Student: The target is a peptidoglycan binding-like domain-containing protein from the Parcubacteria group.
Target sequence: MQAGQGSQSQWCHDFYVNLRVGDRGNDVSALQHALNLDLGQIVEETGYFGEDTASAVTGLQEKYRGEILTPNGLRYGTGFAGSSTRKKLNQLYGCGVELPYSTPMPPYPTPYPTPFPTPPPINN
Starting binder sequence: MSKFYKRLIERNPEEFREFLNKHRKELEETKDIPEALYKIIPDPNSQKGMLLYNVLAAMTLEELRKLMKKLQ

This is the structural model for those sequences.
């Protein structure tokens, strides 16, 4: 574990990719940890983005609605960790003073989980 | 379609109505919803883009046609 870059805190994470219901892996575990740090212990840190994680993301988005929702013309939290949500999370819990210029996966047809009953890839 | 996604439509009816009406012809003609959405959503990684893509891409064609009727 490497944490504490840029602060006395021992934990940090850079959220480079969008996260949503069905995702798995270390980015999801980090999201769950960040949600628990910011909102109180509200989700289990399973590494699986279930509906409980989506509800917690919704709560984060509504807490920071002025930065996440209002600029996107949204009234309610969506439960998807999109670009504005990731920007706020990186401001609060990011590891570096500079955000990476780009992730390898911005505005492209990522391997979107299809709406088909295909399990998400194992990426963690 | 999940209850979570149905709730998102109910909470964001104007966003979905506006998008469906703007792109009605493309969405009525498609046989591959994810492919059509990729072509017409300008920023699928944005908060609104993720909302529109993930909810609509999870639909069957029948569900999409029903929604487009409902939200005219």
């Amino acid at each position: 574990m490497q944490a504490g870059q840029g602060s006395q805190s021992q934990w940090c994470h850079d959220f480079y990719v969008n996260l949503r219901v069905g995702d798995r892996g270390n980015d999801v575990s980090a999201l769950q940890h960040a949600l628990n740090l910011d909102l109180g212990q509200i989700v289990e840190e399973t590494g699986y983005f279930g509906e409980d994680t989506a509800s917690a993301v919704t709560g984060l988005q509504e807490k920071y609605r002025g930065e996440i929702l209002t600029p996107n013309g949204l009234r309610y939290g969506t439960g998807f960790a999109g670009s504005s949500t990731r920007k706020k999370l990186n401001q609060l819990y990011g590891c570096g003073v500079e955000l990476p210029y780009s992730t390898p996966m911005p505005p492209y047809p990522t391997p979107y989980p299809t709406p088909f009953p295909t399990p998400p890839p194992i990426n963690n | 379609m999940s209850k979570f996604y149905k709730r998102l439509i109910e909470r964001n009816p104007e966003e979905f109505r506006e998008f469906l009406n703007k792109h009605r012809k493309e969405l009525e003609e498609t046989k591959d919803i994810p492919e059509a959405l990729y072509k017409i959503i300008p920023d699928p990684n944005s908060q609104k883009g993720m909302l529109l893509y993930n909810v609509l891409a999870a639909m069957t064609l029948e569900e999409l046609r029903k929604l487009m009727k409902k939200l005219q």
Every structure and every binding effect here is a computed prediction, not a measurement. The first design makes one replacement in the binder, Leu37 to Tyr. Leu37 sits in helix 3 and has no lasting contact with the target. What happens?

Tutor: The design is a poorer predicted binder than the starting sequence, which stays the reference. The model gives no dependable placement for Tyr37, and since Leu37 touches nothing on the target, the contacts don't explain the loss.

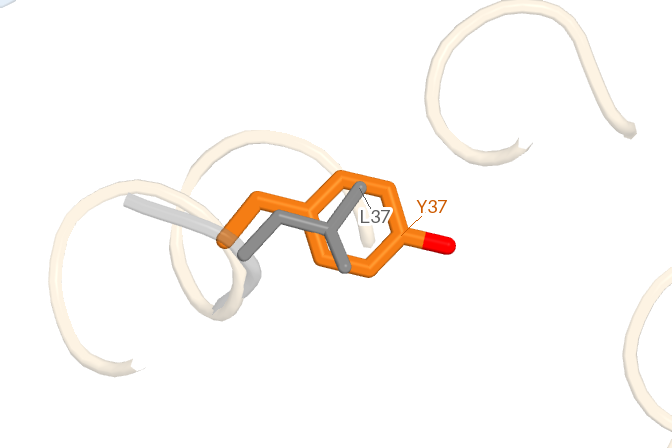
Leu37 to Tyr, with the old side chain gray and the new one orange; the target's residues are blue in these close-ups, but none lies close enough to be drawn here. Dashes in these pictures mark polar contacts in a single prediction; the text goes by what most predictions agree on, which may be fewer bonds.

Student: Next is Met50 to Tyr. Met50, in the binder's helix 4, lies against the target's Asn18, Arg20 and Phe80. Does an aromatic ring do better?

Tutor: Predicted binding is weaker, and the reference stands. Tyr50 can't be placed reliably. Perhaps the bulkier ring isn't accommodated while its surroundings stay unchanged.

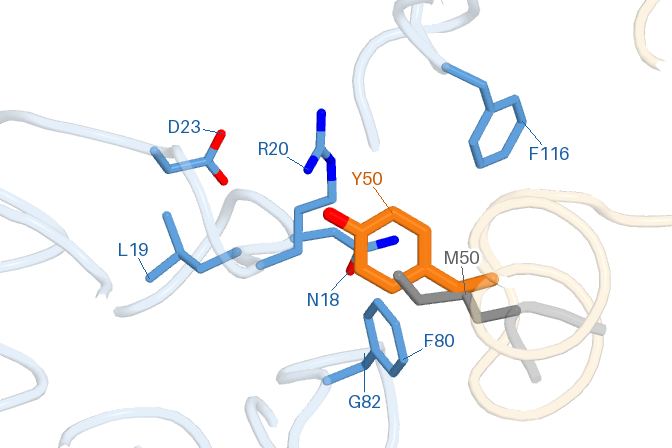
Met50 to Tyr, near the target's Asn18, Arg20, Phe80 and Phe116.

Student: What if Met50 to Tyr comes with Arg17 to Lys in helix 2 and Ile41 to Tyr in a loop? Neither Arg17 nor Ile41 regularly touches the target.

Tutor: This design is also predicted to weaken binding, so the reference is unchanged. None of the three new side chains has a trustworthy position. The bulk of Tyr50 may again matter, but the set can't show which replacement is responsible.

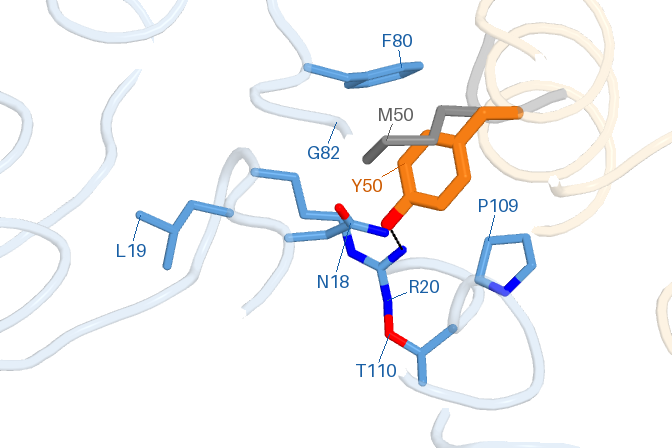
Met50 to Tyr from the triple replacement, near the target's Asn18, Arg20, Phe80 and Pro109.

Student: Now three together: Leu37 to Tyr, Gln47 to Glu and Leu52 to Phe. Leu37 and Leu52 don't contact the target. Gln47, in helix 4, rests against Ile68, Asn72 and Gly82, and hydrogen-bonds to Thr85 and to the target's backbone from Phe80 to Thr85.

Tutor: Predicted binding is far stronger, and this design becomes the reference. Glu47 stays in the same pocket, hydrogen-bonding to Ser84 and Thr85 and to the backbone of Gly82, Ser84 and Thr85. Tyr37 and Phe52 still don't touch the target, while the binder's Phe4 gains contact with Phe80. An acidic group may suit this polar stretch, but the three replacements aren't separated.

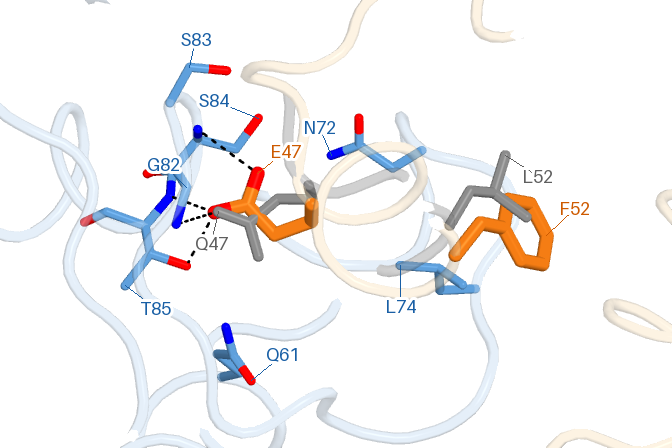
Gln47 to Glu and Leu52 to Phe, with the target's Asn72, Gly82, Ser84 and Thr85 among the residues drawn.

Student: Then Glu47 to Lys tests that position alone. Glu47 has the hydrogen bonds you just listed and also lies against Ile68, Gly82 and Ser84. Does a positive charge work there?

Tutor: It is predicted to be severely damaging, and the reference keeps Glu47. Lys47 has no reliable placement. The likely reason is the reversed charge, which doesn't suit a site where Glu and Gln are both modelled with several hydrogen bonds.

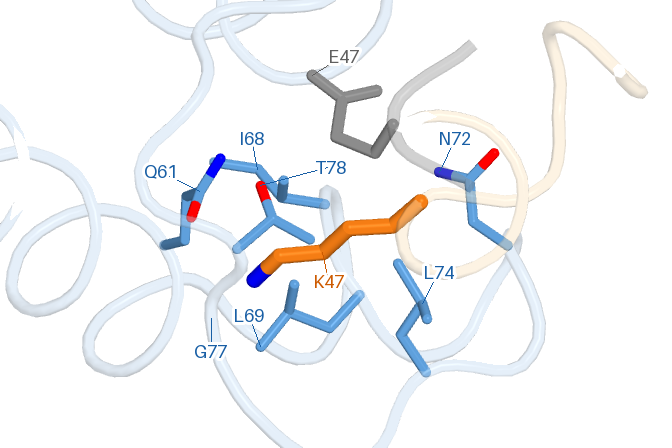
Glu47 to Lys, near the target's Gln61, Ile68, Asn72 and Leu74.

Student: Asn45 to Leu is next. Asn45 is in the loop before helix 4, hydrogen-bonding to the target's Asn18 and pairing backbone to backbone with Ser83.

Tutor: Predicted binding is much weaker, so the reference remains. Leu45 turns up against Tyr108 and Pro109 instead, and both of the old hydrogen bonds disappear. A nonpolar side chain probably can't replace the polar link to Asn18.

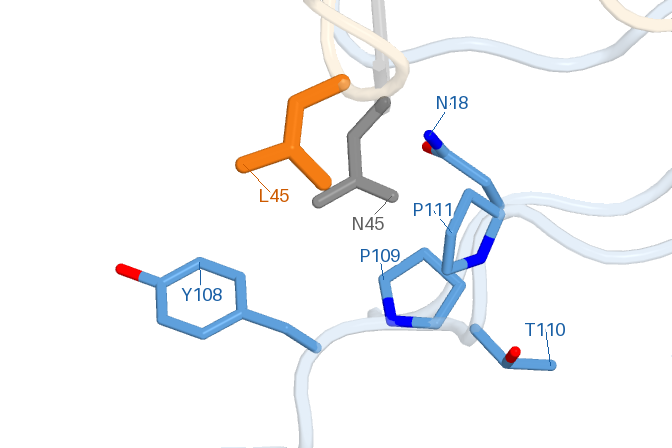
Asn45 to Leu, near the target's Asn18, Tyr108 and Pro109.

Student: Another triple: Arg11 to Lys, Asn12 to His and Glu47 to Ala. Arg11, in helix 1, forms a salt bridge with the target's Glu62 and lies on Tyr76. Asn12, in the following loop, has no lasting contact, and Glu47 holds its polar pocket.

Tutor: The combination is a poorer predicted binder, and the reference is kept. Lys11 still meets Tyr76 but loses the salt bridge. His12 lies on Tyr76 and hydrogen-bonds to the backbone of Gly77. Ala47 reaches only Asn72, and the whole pose shifts. The lost polar contacts at 47 may weigh heavily, though the set doesn't isolate them.

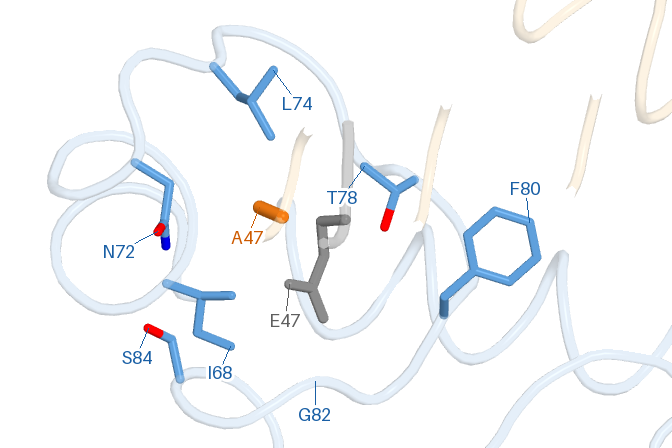
Glu47 to Ala from the triple replacement, near the target's Ile68, Asn72, Gly82 and Ser84.

Student: What about Asn45 to Asp, Lys48 to Leu and Met50 to Tyr? Asn45 bonds with Asn18 and Ser83, Lys48 in helix 4 lies on Leu74, and Met50 covers Asn18 and Phe80.

Tutor: Despite a fuller set of contacts, this is predicted to weaken binding, and the reference doesn't change. Asp45 keeps the links to Asn18 and Ser83 and adds a salt bridge with the target's Arg86. Leu48 stays on Leu74, and Tyr50 spreads over Asn18, Leu19, Arg20, Phe80 and Ala81. The contacts don't account for the result.

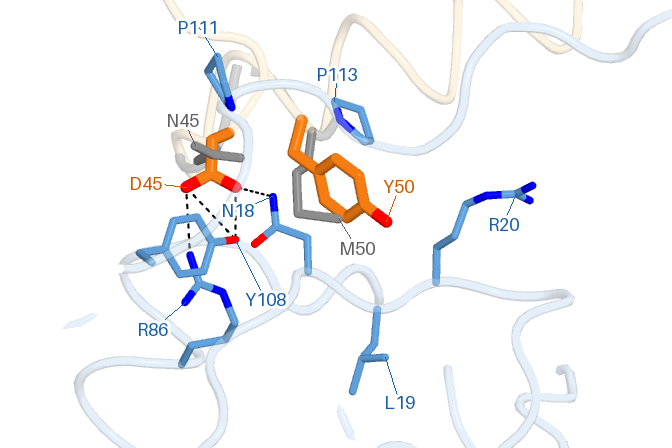
Asn45 to Asp and Met50 to Tyr, with the target's Asn18, Leu19, Arg20 and Arg86 among the residues drawn.

Student: Suppose Asn12 to His is made alone, in the loop after helix 1, where Asn12 has no steady partner on the target.

Tutor: It is a better predicted binder and becomes the new reference. His12 again rests on Tyr76 and hydrogen-bonds to the backbone of Gly77. Its aromatic, polar ring probably suits both neighbours. That also suggests His12 wasn't what held back the earlier triple.

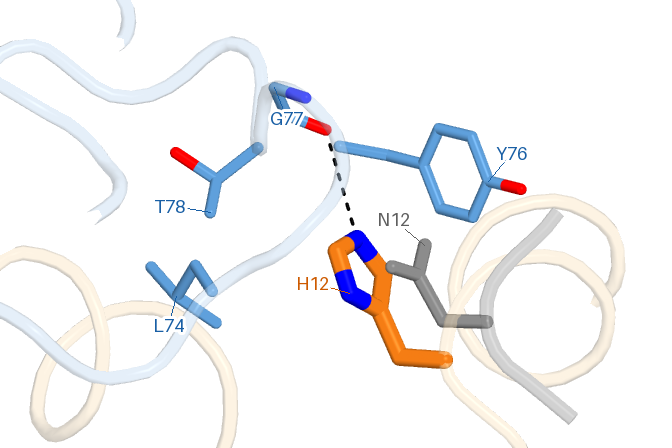
Asn12 to His, near the target's Leu74, Tyr76 and Gly77.

Student: With His12 in place, try Met50 to Tyr alone again. Met50 still lies on the target's Asn18 and Phe80.

Tutor: Predicted binding is weaker, so the reference keeps Met50. This time Tyr50 has a clear position, against Asn18, Arg20, Phe80, Ala81 and Gly82. However, the neighbouring Asn45 loses its hydrogen bonds to Asn18 and Ser83. The larger ring may gain surface at the cost of those polar links.

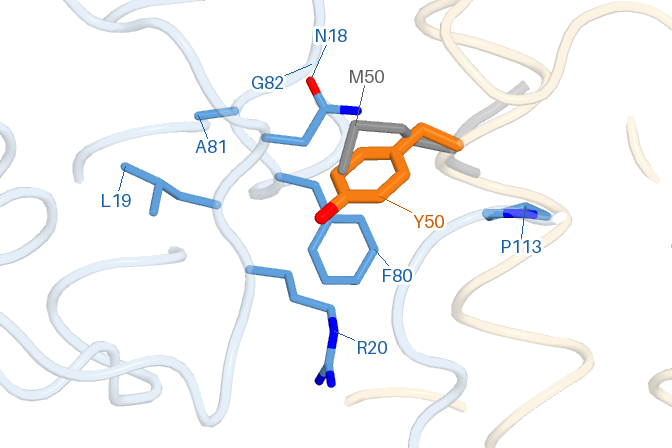
Met50 to Tyr, near the target's Asn18, Arg20, Phe80 and Ala81.

Student: The next design has Arg11 to Ile, Glu14 to Arg and Tyr38 to His. Arg11 is now only loosely near the target's Thr58 and Tyr76, Glu14 in helix 2 has no regular contact, and Tyr38 in helix 3 hydrogen-bonds to the backbone of Thr110.

Tutor: Together they are predicted to be highly damaging, and the reference stays. None of the new side chains is placed reliably. The set removes one positive charge and turns a negative one positive, which may hurt, but no single replacement can be blamed.

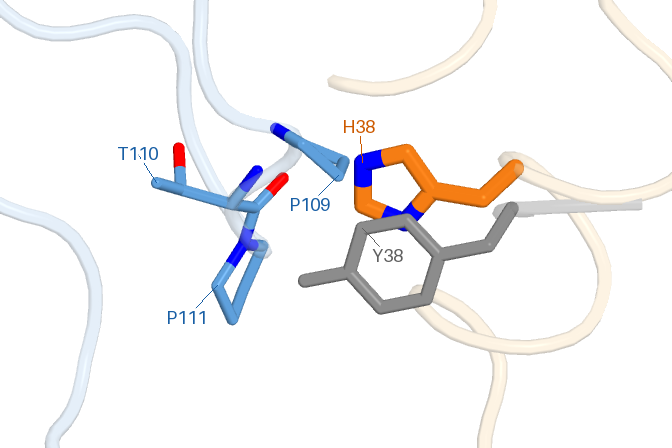
Tyr38 to His from the triple replacement, near the target's Pro109, Thr110 and Pro111.

Student: Then Ser46 to Asp, Tyr53 to Phe and Asn54 to Asp. Ser46 has slight contact with Asn72 and Ser83. Tyr53, in helix 4, hydrogen-bonds to the backbone of Pro111 and lies on Tyr112 and Pro113. Asn54, one residue on, hydrogen-bonds to Arg20 and meets Phe80.

Tutor: The triple is a far poorer predicted binder, and the reference is retained. The model settles on no position for the new side chains. Phe53 lacks the hydroxyl that lets Tyr hydrogen-bond, a possible part of the loss, but the three effects can't be separated.

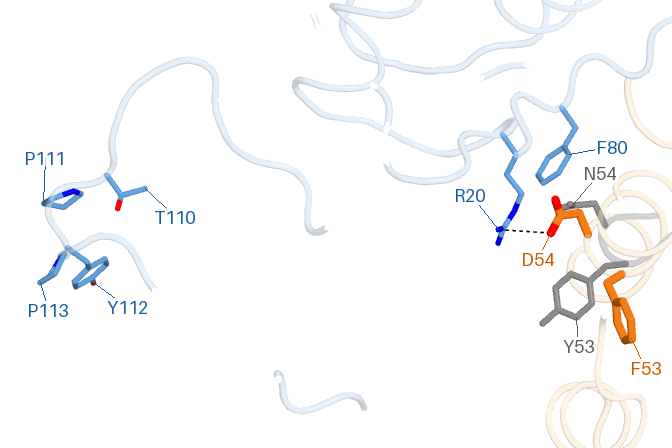
Tyr53 to Phe and Asn54 to Asp, with the target's Arg20, Phe80, Pro111 and Tyr112 among the residues drawn.

Student: Now Pro42 to Lys, Asn45 to Asp and Met50 to Tyr. Pro42, in a loop, doesn't touch the target; Asn45 bonds with Asn18 and Ser83; Met50 lies on Asn18 and Phe80.

Tutor: Predicted binding is stronger, and this design takes over as the reference. Asp45 keeps its links to Asn18 and Ser83 and gains a salt bridge with Arg86. Tyr50 covers Asn18, Leu19, Arg20, Phe80 and Ala81, Lys42 touches nothing, and the pose shifts. Asp45 may hold the polar contacts that Asn45 loses beside Tyr50, though Lys42's share is unknown.

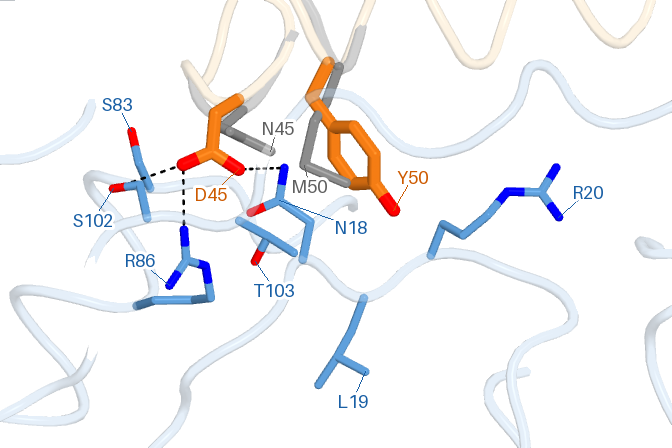
Asn45 to Asp and Met50 to Tyr, with the target's Asn18, Arg20, Ser83 and Arg86 among the residues drawn.

Student: Next come Ile41 to Tyr, Asp43 to Ser and Ala58 to Gly. The first two are in the loop before helix 4, the third is within that helix, and none of the old residues has a lasting contact.

Tutor: The set is predicted to weaken binding greatly, leaving the reference as it is. The new side chains have no dependable positions, and the contacts offer no explanation.

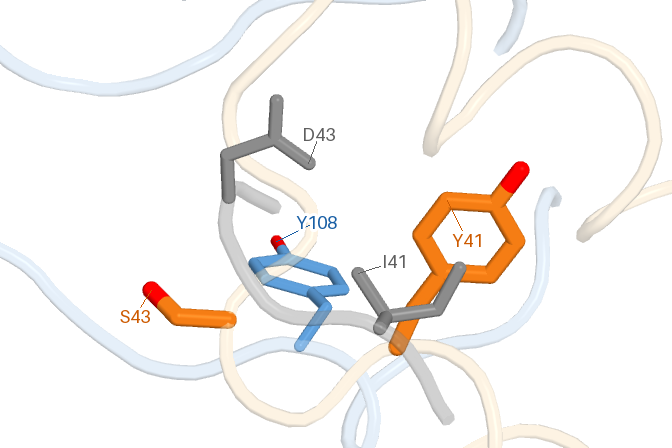
Ile41 to Tyr and Asp43 to Ser, near the target's Tyr108.

Student: How about Ser2 to Glu, Tyr53 to Phe and Leu56 to Val? Ser2, near the start of the chain, only grazes the target's Ile122. In the current reference, neither Tyr53 nor Leu56 has a consistent contact.

Tutor: Predicted binding is much weaker, and the reference holds. Again the model can't position the replacements with any certainty. So little contact was there beforehand that the cause stays open.

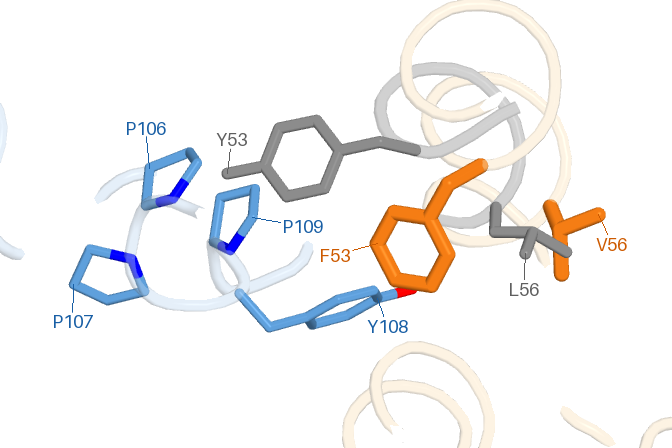
Tyr53 to Phe and Leu56 to Val, near the target's Pro106, Tyr108 and Pro109.

Student: And Pro44 to Ser, in the loop just before position 45? Pro44 has only a marginal contact with the target's Asn18.

Tutor: This single replacement is predicted to be very damaging, so the reference is not replaced. Ser44 has no reliable placement. Ser is smaller and more polar than Pro, but such a slight contact doesn't explain so large a drop.

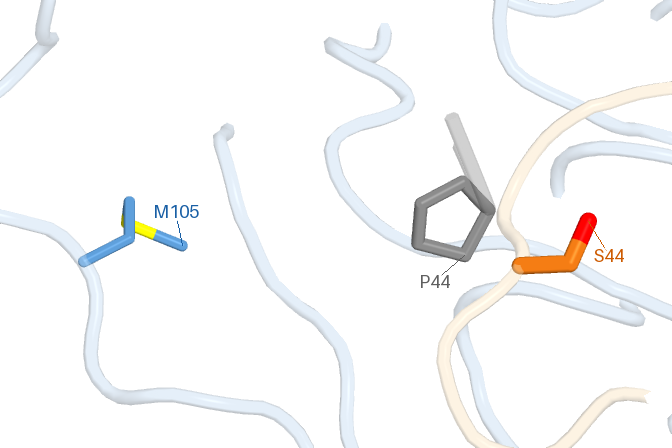
Pro44 to Ser, near the target's Met105.

Student: Which design is best overall, then?

Tutor: The one with Lys42, Asp45 and Tyr50, which also carries His12, Tyr37, Glu47 and Phe52. It is predicted to bind far more strongly than the starting binder.
Best binder sequence: MSKFYKRLIERHPEEFREFLNKHRKELEETKDIPEAYYKIIKDPDSEKGYLFYNVLAAMTLEELRKLMKKLQ

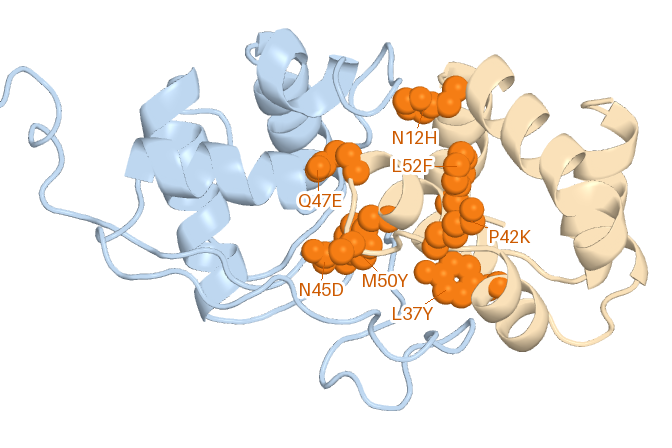
The whole complex, with the target pale blue, the binder pale orange and the side chains that differ from the start shown as orange spheres.

Student: What does this target want from a binder?

Tutor: The predictions favor a polar side chain at 47, facing Ile68, Asn72, Leu74 and the backbone from Gly82 to Thr85. Glu is in the best design, Lys is strongly disfavored, and Ala appears only in a weaker set. At 45 they favor a short polar residue: Leu fails alone, while Asp can also pair with Arg86, though its benefit was never isolated. At 12, His is the clearest gain, against Tyr76 and Gly77.

Position 50 depends on context. Tyr covers Asn18, Arg20 and Phe80, yet it helps only alongside Asp45 and Lys42, and not in every set with Asp45. Around it, Phe4, Leu8 and Leu51 supply nonpolar surface near Val21, Ala54, Thr78 and Phe80, while Asn54 bonds with Arg20. In the best model, Arg7 and Arg11 pair with the target's Glu51 and Glu62, and Glu14 with Arg75, so matching charges there looks sensible, though no single replacement tests it.

The predictions also favor keeping Pro44, and they warn against a positive charge at 47 or a nonpolar side chain at 45. Changes at 41, 53 and 58 appear only in weaker sets, so caution is reasonable there, but individual blame is not.